# Nanobody variants against the bacterial RNA-binding protein KhpA

## The starting design

The target was KhpA, a bacterial RNA-binding protein, modelled here as a single chain that may be one domain of the full protein.

Target sequence: MQDILSYVIKNIVTTPADVKIEEVIDETGTTTYLVTVNPSDVGRIIGKEGKVIKAIRTIMRVIAIQKGVHVRVSVVSESEDNQNSTPVEEQVAVETEDSLNVEV

The binder was a nanobody, a single antibody domain that contacts its target mainly through three loops, CDR1 to CDR3. Its residues were numbered sequentially along the chain, not by an antibody scheme.

Starting binder sequence: QVQLVESGGGLVQAGDSLRLSCAASGRISSNGNWGWFRQALGKEREFVAVILRISGVTYYTDSVKGRFTISRDNAKNTVYLQMNSLKPEDTAVYYCARNDSDSLTLRPTKGGFDYWGQGTQVTVSS

Computed backbone of the complex, before any changes:
């Protein structure tokens, strides 16, 4: 599933080399794919009114159902000046989930 | 090749705060996925918190959300766990863990993390 997601994202963005996908499998077996792209490509992955990311999530949901697994797709946004990585030293932050999180 | 050393454990009272630290040494990249796990006496090791290598996104087990905060300092190759509003149920040996993969499993049994510390005891008395 990650390979399919990676392939689609890399063919939509203007800087494919900056595409990174992180996969987290939680204790229930649900997989979340976190998509990081060049900041200038975030709007391209989301699309107007979220239409592009919704289409991607719909495709991933169909594949997940076929494989009998649960998946989520989130896009990491620039307001990931995140906060949960706030350091001991100070870096403050914002702790939020700036990803668009839609159940797949 | 890589060693993880936890510190900061101890005996505290319910409601107290405690900060754990874990430093990595050896030949390891300056940025990795970090996790904290814990094992209470007679129980299996369980996931507590992780912070992802690339995005910095964090995940917490439900019982600690809002009380614990994972953070990191990539320059020092160190991860931290700030534990606030501690409860007796938080009593456990706490382990830091790390890997450099893009895939992470929050179950501690295998495949999730490549490196583990030896653990530090946290005891919360009521």
């Amino acid at each position: 599933m990650q390979d399919i997601l990676s392939y689609v994202i890399k063919n939509i963005v203007t800087t494919p080399a900056d595409v990174k996908i992180e996969e987290v499998i939680d204790e229930t077996g649900t997989t979340t794919y976190l998509v990081t792209v060049n900041p200038s490509d975030v709007g391209r992955i989301i699309g107007k009114e979220g239409k592009v990311i919704k289409a991607i999530r719909t495709i991933m949901r169909v594949i997940a159902i076929q494989k009998g697994v649960h998946v989520r797709v989130s896009v990491v946004s620039e307001s990931e000046d995140n906060q949960n990585s706030t350091p001991v030293e100070e870096q403050v932050a914002v702790e939020t989930e700036d990803s668009l999180n839609v159940e797949v | 090749q890589v060693q993880l050393v936890e510190s900061g454990g101890g005996l505290v009272q319910a409601g107290d705060s405690l900060r754990l630290s874990c430093a990595a040494s050896g030949r390891i990249s300056s940025n990795g996925n970090w996790g904290w796990f814990r094992q209470a006496l007679g129980k299996e090791r369980e996931f507590v918190a992780v912070i992802l290598r690339i995005s910095g996104v964090t995940y917490y087990t439900d019982s600690v959300k809002g009380r614990f905060t994972i953070s990191r300092d990539n320059a020092k190759n160190t991860v931290y766990l700030q534990m606030n509003s501690l409860k007796p149920e938080d009593t456990a040996v706490y382990y830091c863990a790390r890997n450099d993969s893009d895939s992470l499993t929050l179950r501690p049994t295998k495949g999730g993390f490549d490196y583990w510390g030896q653990g530090t005891q946290v005891t919360v008395s009521s």

All structures were predicted, and the binding outcomes were computed from those predicted interfaces; nothing was measured.

In the starting pose, the nanobody sat against two neighbouring stretches of the target, Lys20 to Glu27 and Thr32 to Thr36. CDR2 supplied most of the nonpolar contact. Its Leu52, Val57 and Tyr59 all packed on the target's Leu34, Leu52 and Tyr59 also reached Val24, and Ile54 lay against Lys20 and Glu22. CDR3 ran alongside the target's Glu23 and Ile25, joined to them by backbone-to-backbone hydrogen bonds from Asp102, Leu104 and Leu106. Ser103 added a hydrogen bond to Glu23, and the framework residue Phe47 touched Glu27.

Each variant below was compared with the template, meaning the best design up to that point.

## Pro108 to Leu

The variant with Pro108 to Leu, in CDR3, was predicted to bind the target about as avidly as the template, which stayed unchanged. Pro108 had made no steady contact. Leu108 packed on the target's Val24 and Asp26 and formed a backbone-to-backbone bond with Ile25. The pose shifted, however: Thr105 gained a hydrogen bond to Glu23, while Asp102 and Ser103 lost theirs to the same residue. The new nonpolar contact was probably offset by these losses.

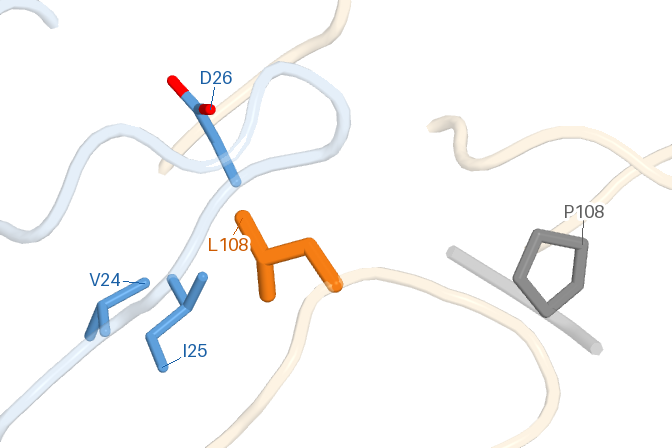
Pro108 (gray) and its replacement Leu108 (orange), with the target's Val24, Ile25 and Asp26 in blue and the earlier binder laid onto the new pose. These views use one predicted model apiece and draw its polar contacts as dashes; the text counts only contacts that most of the models share.

## Thr58 to Gly

As a result of Thr58 to Gly, in CDR2, predicted affinity toward the target was lost, and the template was kept. Thr58 had only grazed the target's Asn84, so little direct contact was at stake. The pose nevertheless shifted. Phe47 left Glu27, Asp102 and Ser103 lost their hydrogen bonds to Glu23, and the binder's Lys65 came close to the target's Arg72, a pairing of like charges. Glycine, having no side chain, may have left this part of CDR2 too flexible to hold the original pose.

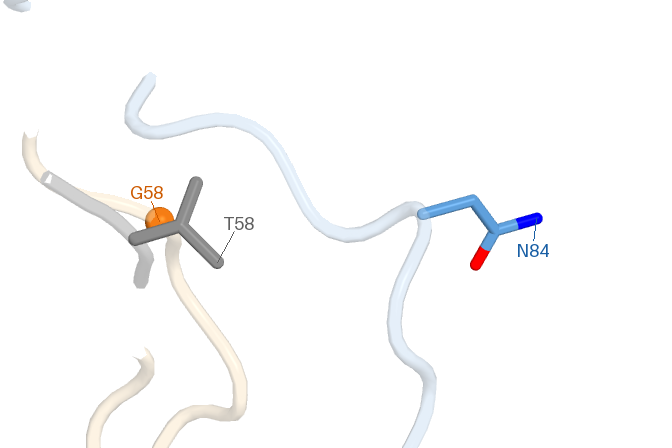
Thr58 (gray) and its replacement Gly58 (orange), with the target's Asn84 in blue.

## Ser103 to Ala

When Ser103 to Ala was introduced in CDR3, the modelled complex was essentially no different in strength, and the template stood. Ser103 had both packed on the target's Glu23 and hydrogen-bonded to it. Ala103 kept the packing but, lacking a hydroxyl group, could not keep the side chain's polar role. That bond therefore seems to have contributed little, although a slight shift in pose makes the comparison less clean.

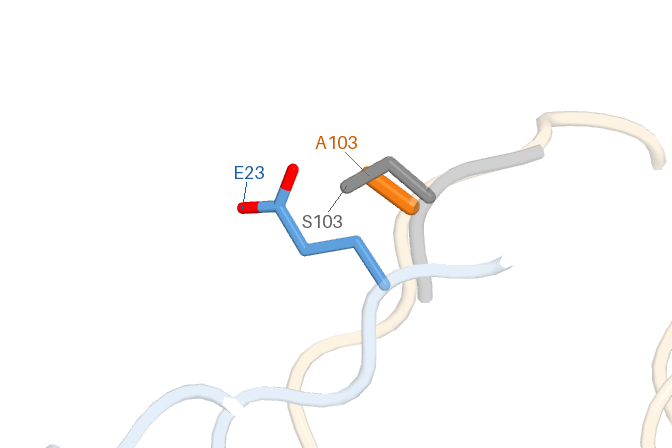
Ser103 (gray) and its replacement Ala103 (orange), with the target's Glu23 in blue.

## Tyr59 to Gln with Thr105 to Ile

With Tyr59 to Gln in CDR2 and Thr105 to Ile in CDR3 both in place, the binder was predicted to fall far below the template, which was retained. Tyr59 had packed on the target's Val24 and Leu34, whereas Thr105 had only brushed Ile25. The variant's pose was too uncertain for its new contacts to be read. Replacing an aromatic ring with a polar amide beside two nonpolar residues is a plausible cause, but the two mutations were not separated.

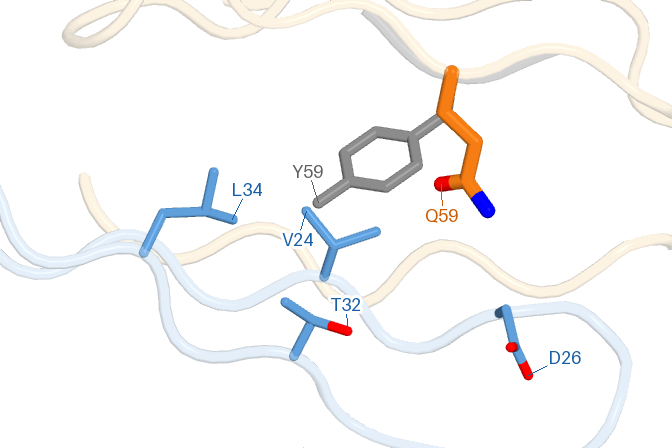
Tyr59 (gray) and its replacement Gln59 (orange), with the target's Val24, Asp26, Thr32 and Leu34 in blue and the variant laid onto the earlier pose.

## Ile54 to Val with Pro108 to Leu

Benchmarked against the template, the variant combining Ile54 to Val in CDR2 with Pro108 to Leu in CDR3 ranked higher for predicted binding. It became the new template. Val54 kept its predecessor's contacts, packing on the target's Lys20 and Glu22 and holding a backbone hydrogen bond to Glu22. Leu108 again packed on Val24 and Asp26 and bonded through its backbone to Ile25. Leu104 now also reached Ile21 and Glu22, while Leu52 lost Leu34. Pro108 to Leu had made little difference alone, so the gain belongs to the pair; the slightly smaller valine may have let CDR3 settle closer.

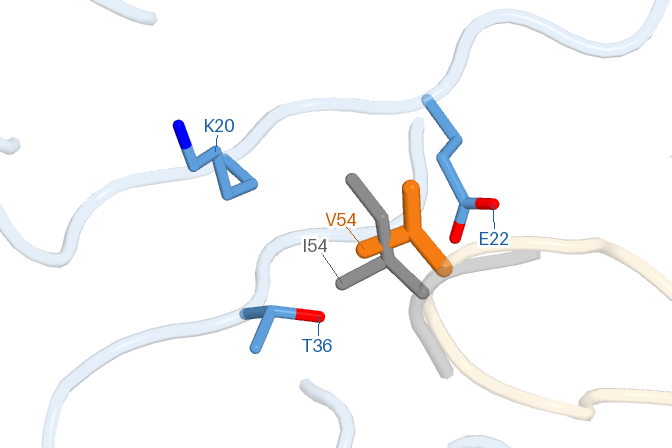
Ile54 (gray) and its replacement Val54 (orange), with the target's Lys20, Glu22 and Thr36 in blue.

## Leu108 to His

The variant with Leu108 to His was predicted to bind less avidly than the template, which did not change. His108 lost everything Leu108 had held: the packing on the target's Val24 and Asp26 and the backbone bond with Ile25. CDR3 moved back toward its earlier arrangement, with Asp102 and Ser103 again bonded to Glu23, while Leu104 gave up Ile21 and Glu22. Histidine's more polar ring is probably a poorer partner for this partly nonpolar patch.

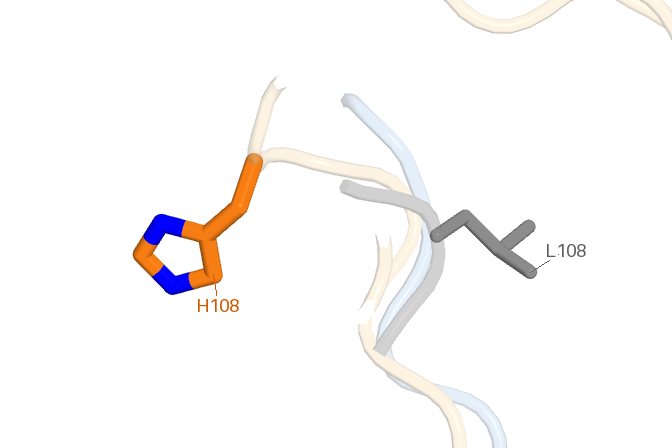
Leu108 (gray) and its replacement His108 (orange), with the earlier binder laid onto the new pose and no target residue close enough to be drawn.

## Val54 to Thr

As a result of Val54 to Thr, predicted affinity was lost, and the template remained in place. Threonine is close to valine in size but carries a hydroxyl group. Thr54 still packed on the target's Lys20, but its packing on Glu22 and its backbone hydrogen bond to that residue were gone. Leu104, in CDR3, also lost Ile21. As the two side chains are so similar in size, the added polarity is the likelier reason.

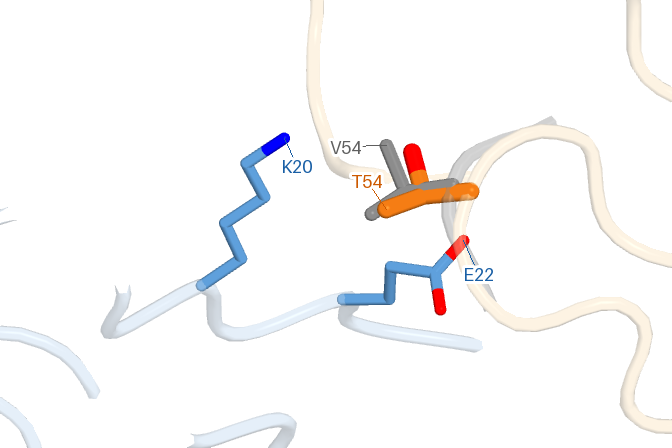
Val54 (gray) and its replacement Thr54 (orange), with the target's Lys20 and Glu22 in blue.

## Tyr59 to Phe

When Tyr59 to Phe was introduced, the modelled complex was tighter, and the variant became the new template. The change removed only the ring's hydroxyl group. Phe59 kept the packing on the target's Val24 and Leu34 and added Thr32. The tyrosine had shown no hydrogen bond to the target, so its hydroxyl had probably been a polar group with no partner there, in a mostly nonpolar setting.

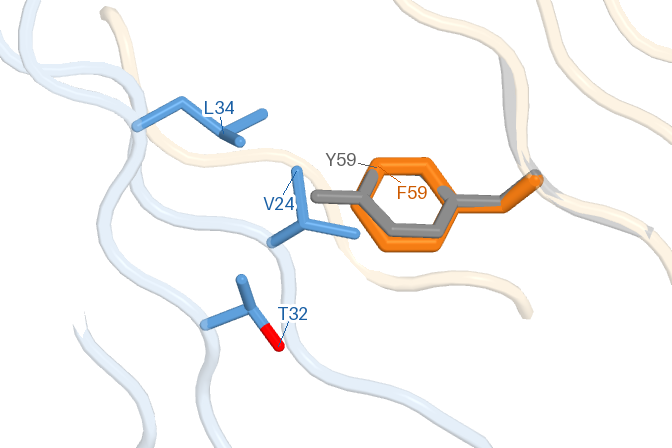
Tyr59 (gray) and its replacement Phe59 (orange), with the target's Val24, Thr32 and Leu34 in blue.

## Gly56 to Ser

With Gly56 to Ser in place, the binder was predicted to match the template, which was left as it was. This CDR2 position had no steady contact with the target before the mutation and none after it, although the pose shifted a little. A small polar side chain facing no particular partner would be expected to matter little.

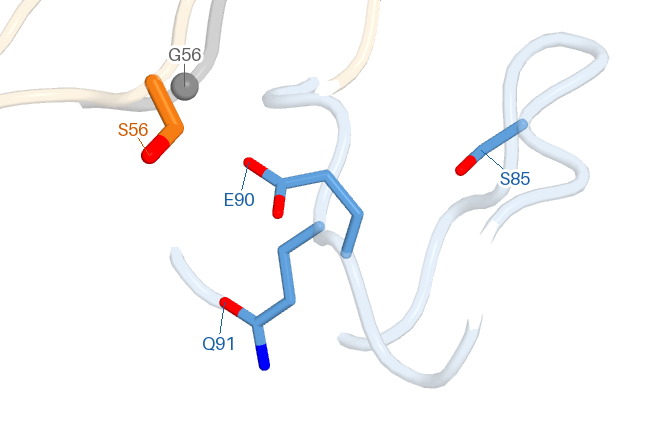
Gly56 (gray) and its replacement Ser56 (orange), with the target's Ser85, Glu90 and Gln91 in blue.

## Leu108 to His on the Phe59 template

Benchmarked against the template, which now carried Phe59, the Leu108 to His variant ranked far lower for predicted binding and was not carried forward. The contacts changed much as they had before. His108 touched nothing steadily, Leu104 lost the target's Ile21 and Glu22, and Asp102 and Ser103 regained their bonds to Glu23. Those polar bonds evidently did not make up for the lost nonpolar packing. The contacts do not show why the penalty was larger this time.

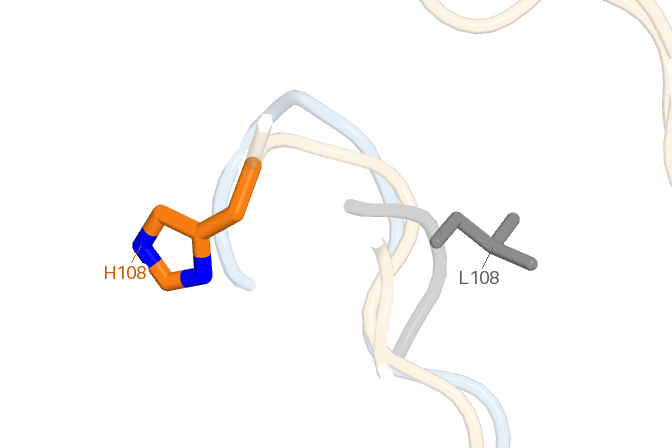
Leu108 (gray) and its replacement His108 (orange) in the Phe59 binder, with the earlier binder laid onto the new pose and no target residue close enough to be drawn.

## Phe59 to Leu

The variant with Phe59 to Leu was predicted to bind about as avidly as the template, which was kept. Leu59 still packed on the target's Val24 but no longer on Thr32 or Leu34. Despite that narrower contact, the prediction hardly moved. Nonpolar character at this position may therefore matter more than an aromatic ring.

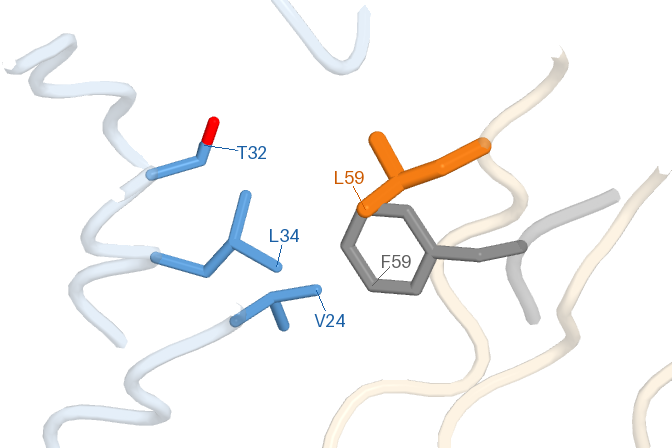
Phe59 (gray) and its replacement Leu59 (orange), with the target's Val24, Thr32 and Leu34 in blue.

## Arg53 to Lys

As a result of Arg53 to Lys, in CDR2, predicted affinity was gained, and the variant became the new template. Both side chains are positively charged, and both only skimmed the target's Glu22. The visible changes lay next door and in CDR3: Val54 now also packed on Thr36, and Leu104 on Lys20. The shorter, slimmer lysine may have let these neighbours sit closer, but the contacts at position 53 itself do not explain the gain.

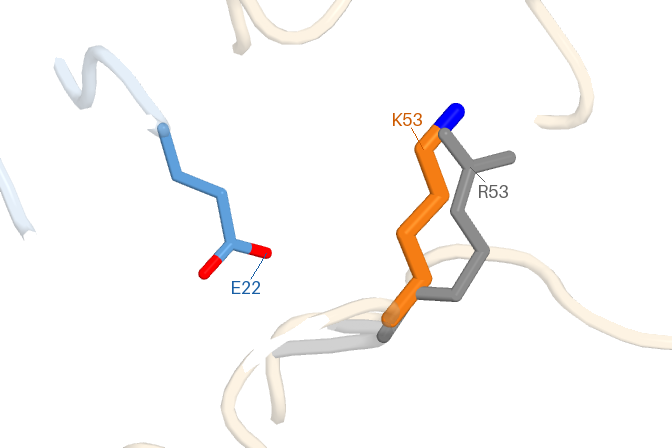
Arg53 (gray) and its replacement Lys53 (orange), with the target's Glu22 in blue.

## Thr58 to Tyr with Leu104 to Ile

When Thr58 to Tyr in CDR2 and Leu104 to Ile in CDR3 were introduced together, the modelled complex was weaker, and the template was retained. Tyr58 only grazed the target's Thr86 and Pro87. Ile104 kept its backbone bond with Glu23 and its packing on Ile21, but exchanged Lys20 and Glu22 for Gln2 and Glu23. Val54 also lost Thr36. Isoleucine is as nonpolar as leucine but differently branched, so shape may have counted; the pair leaves open which mutation did the harm.

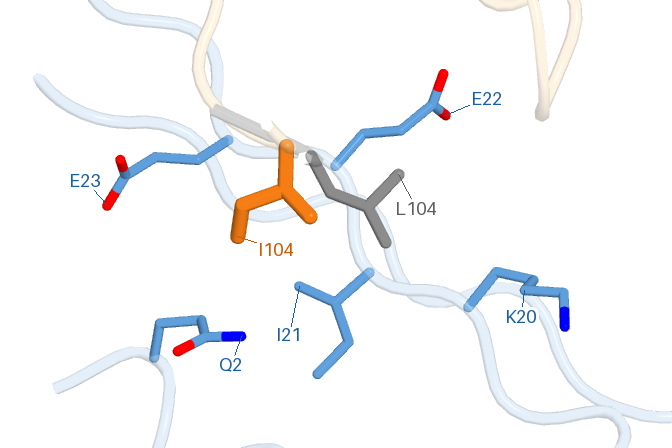
Leu104 (gray) and its replacement Ile104 (orange), with the target's Gln2, Lys20, Ile21, Glu22 and Glu23 in blue.

## Arg107 to Gln

With Arg107 to Gln in place, in CDR3, the binder was predicted to match the template, which stood. Arg107 had packed on the target's Ile25, and Gln107 did the same. The mutation removed a positive charge at no visible cost, which suggests that the charge was not needed here.

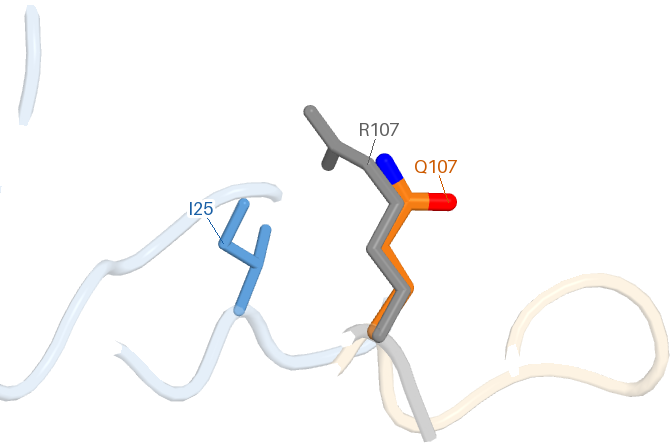
Arg107 (gray) and its replacement Gln107 (orange), with the target's Ile25 in blue.

## Asn33 to Ser with Val54 to Lys

Benchmarked against the template, the variant with Asn33 to Ser in CDR1 and Val54 to Lys in CDR2 ranked far lower for predicted binding, and it was set aside. Asn33 had only touched the target's Glu22 lightly, and Ser33 made no steady contact. Lys54 lost all of valine's packing and its backbone bond to Glu22, and its positive charge lay near that of Lys20. Leu52 also lost Glu22 and Leu34. Repulsion between the two lysines is a likely contributor, though the mutations were not tested apart.

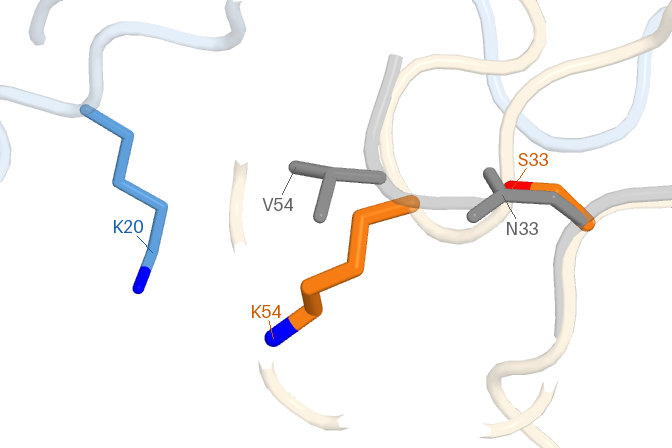
Val54 and Asn33 (gray) and their replacements Lys54 and Ser33 (orange), with the target's Lys20 in blue and the earlier binder laid onto the new pose.

## Leu52 to Glu

The variant with Leu52 to Glu, in CDR2, was predicted to bind far less avidly than the template, which was unchanged. Leu52 had packed on the target's Glu22, Val24 and Leu34. No reliable pose emerged for the variant, so its contacts cannot be described. A negative charge placed among nonpolar residues and near the acidic Glu22 would be expected to be unfavorable.

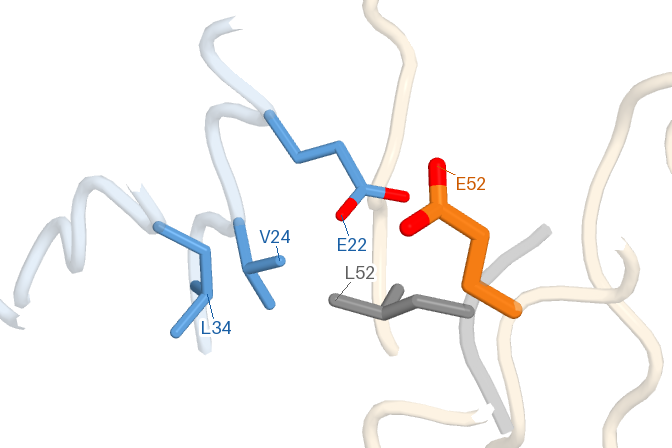
Leu52 (gray) and its replacement Glu52 (orange), with the target's Glu22, Val24 and Leu34 in blue and the variant laid onto the earlier pose.

## Thr105 to Asn

As a result of Thr105 to Asn, predicted affinity was lost, and the template was kept. In the template, Thr105 both packed on the target's Glu23 and hydrogen-bonded to it. Asn105 kept the packing but not the bond, and Val54 lost Thr36. Although asparagine is also polar, its bulkier amide apparently did not replace threonine's hydroxyl.

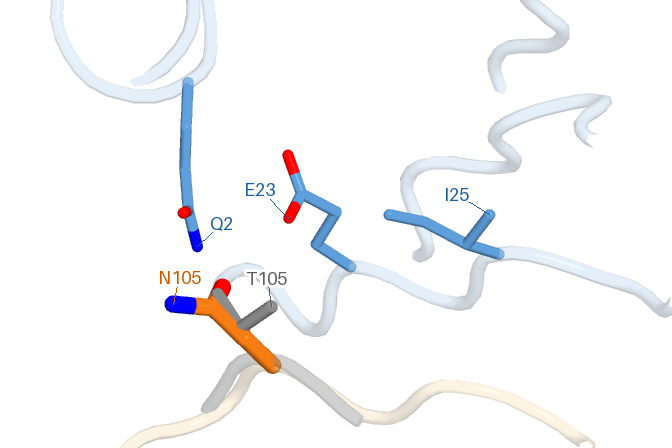
Thr105 (gray) and its replacement Asn105 (orange), with the target's Gln2, Glu23 and Ile25 in blue.

## Leu104 to His

When Leu104 to His was introduced, the modelled complex was weaker, and the template held. His104 kept the backbone-to-backbone bond with the target's Glu23 but lost the packing on Lys20, Ile21 and Glu22. The backbone bond alone was evidently not enough, and the more polar ring was probably a poor substitute for leucine's nonpolar side chain.

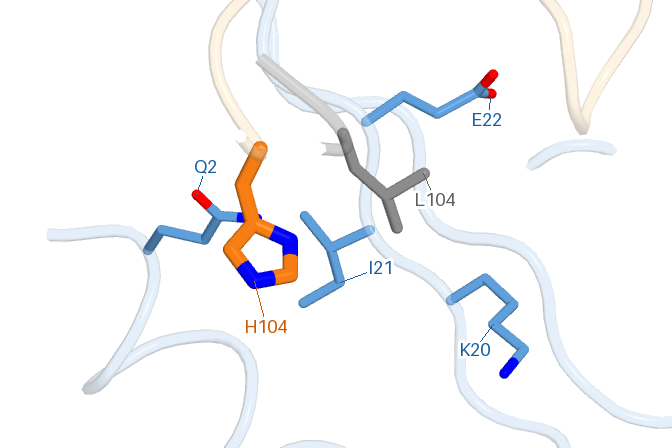
Leu104 (gray) and its replacement His104 (orange), with the target's Gln2, Lys20, Ile21 and Glu22 in blue.

## Val54 to Glu

With Val54 to Glu in place, the binder was predicted to underperform the template, which was retained. Glu54 kept the backbone hydrogen bond to the target's Glu22 and still packed on that residue, but it lost Lys20 and Thr36. Its negative charge beside Glu22 is a likely reason for the weaker prediction.

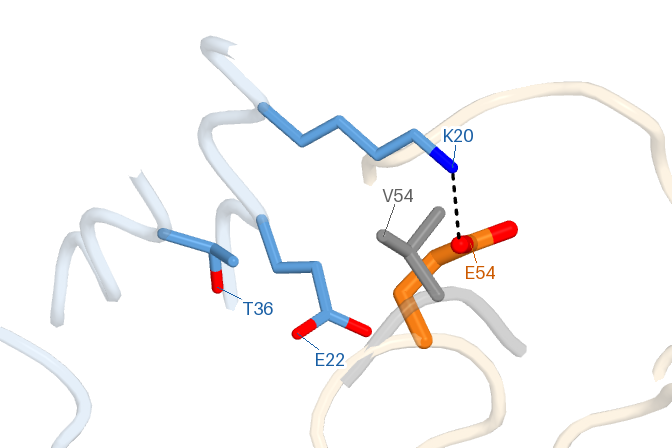
Val54 (gray) and its replacement Glu54 (orange), with the target's Lys20, Glu22 and Thr36 in blue.

## The best design

The best design carried four mutations relative to the start: Arg53 to Lys, Ile54 to Val, Tyr59 to Phe and Pro108 to Leu. It was predicted to bind far better than the starting design, with a confidently modelled interface.

Best binder sequence: QVQLVESGGGLVQAGDSLRLSCAASGRISSNGNWGWFRQALGKEREFVAVILKVSGVTFYTDSVKGRFTISRDNAKNTVYLQMNSLKPEDTAVYYCARNDSDSLTLRLTKGGFDYWGQGTQVTVSS

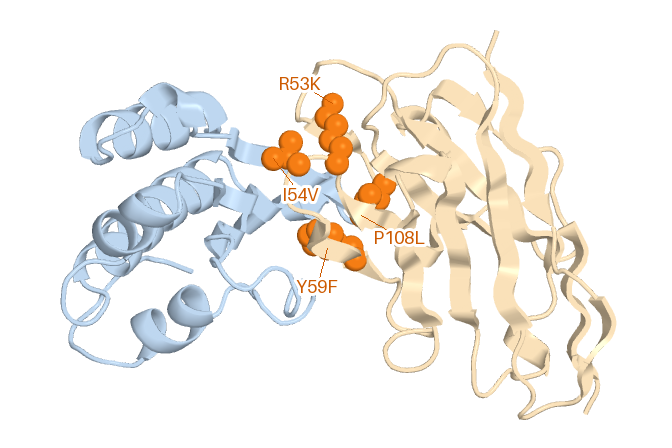
The whole final complex, with the target in pale blue, the binder in pale orange and the side chains that differ from the start as orange spheres.

## What this target wants from a binder

The predictions favored a nonpolar CDR2 surface against the target's Lys20 to Val24 and Thr32 to Thr36, with CDR3 running alongside Glu23 and Ile25.

At position 54, a compact nonpolar side chain suited the site. Valine served well, while threonine and glutamate weakened the prediction, as did lysine in a paired variant. At position 59, phenylalanine was better than tyrosine and leucine was about as good as phenylalanine, so a nonpolar residue is the safer choice; glutamine failed, but only in company. Leucine at position 52 should be kept, since an acidic replacement was strongly disfavored.

In CDR3, leucine was favored at positions 104 and 108. Histidine was worse at both, and isoleucine at 104 remains in doubt because it was tested with a second mutation. Leucine at 108 brought no clear gain by itself in the starting design, but its loss was costly once Val54 was present. Threonine at 105 was worth keeping for its contact with Glu23, whereas the hydroxyl of Ser103 appeared dispensable.

Some positions need care despite touching the target little. Lysine was preferred to arginine at position 53, for reasons the contacts do not settle, and glycine at 58 disturbed the pose. Positions 56 and 107 tolerated the changes tried. Above all, the predictions advise against placing polar or charged side chains where CDR2 and CDR3 pack on the target, even when a backbone hydrogen bond survives.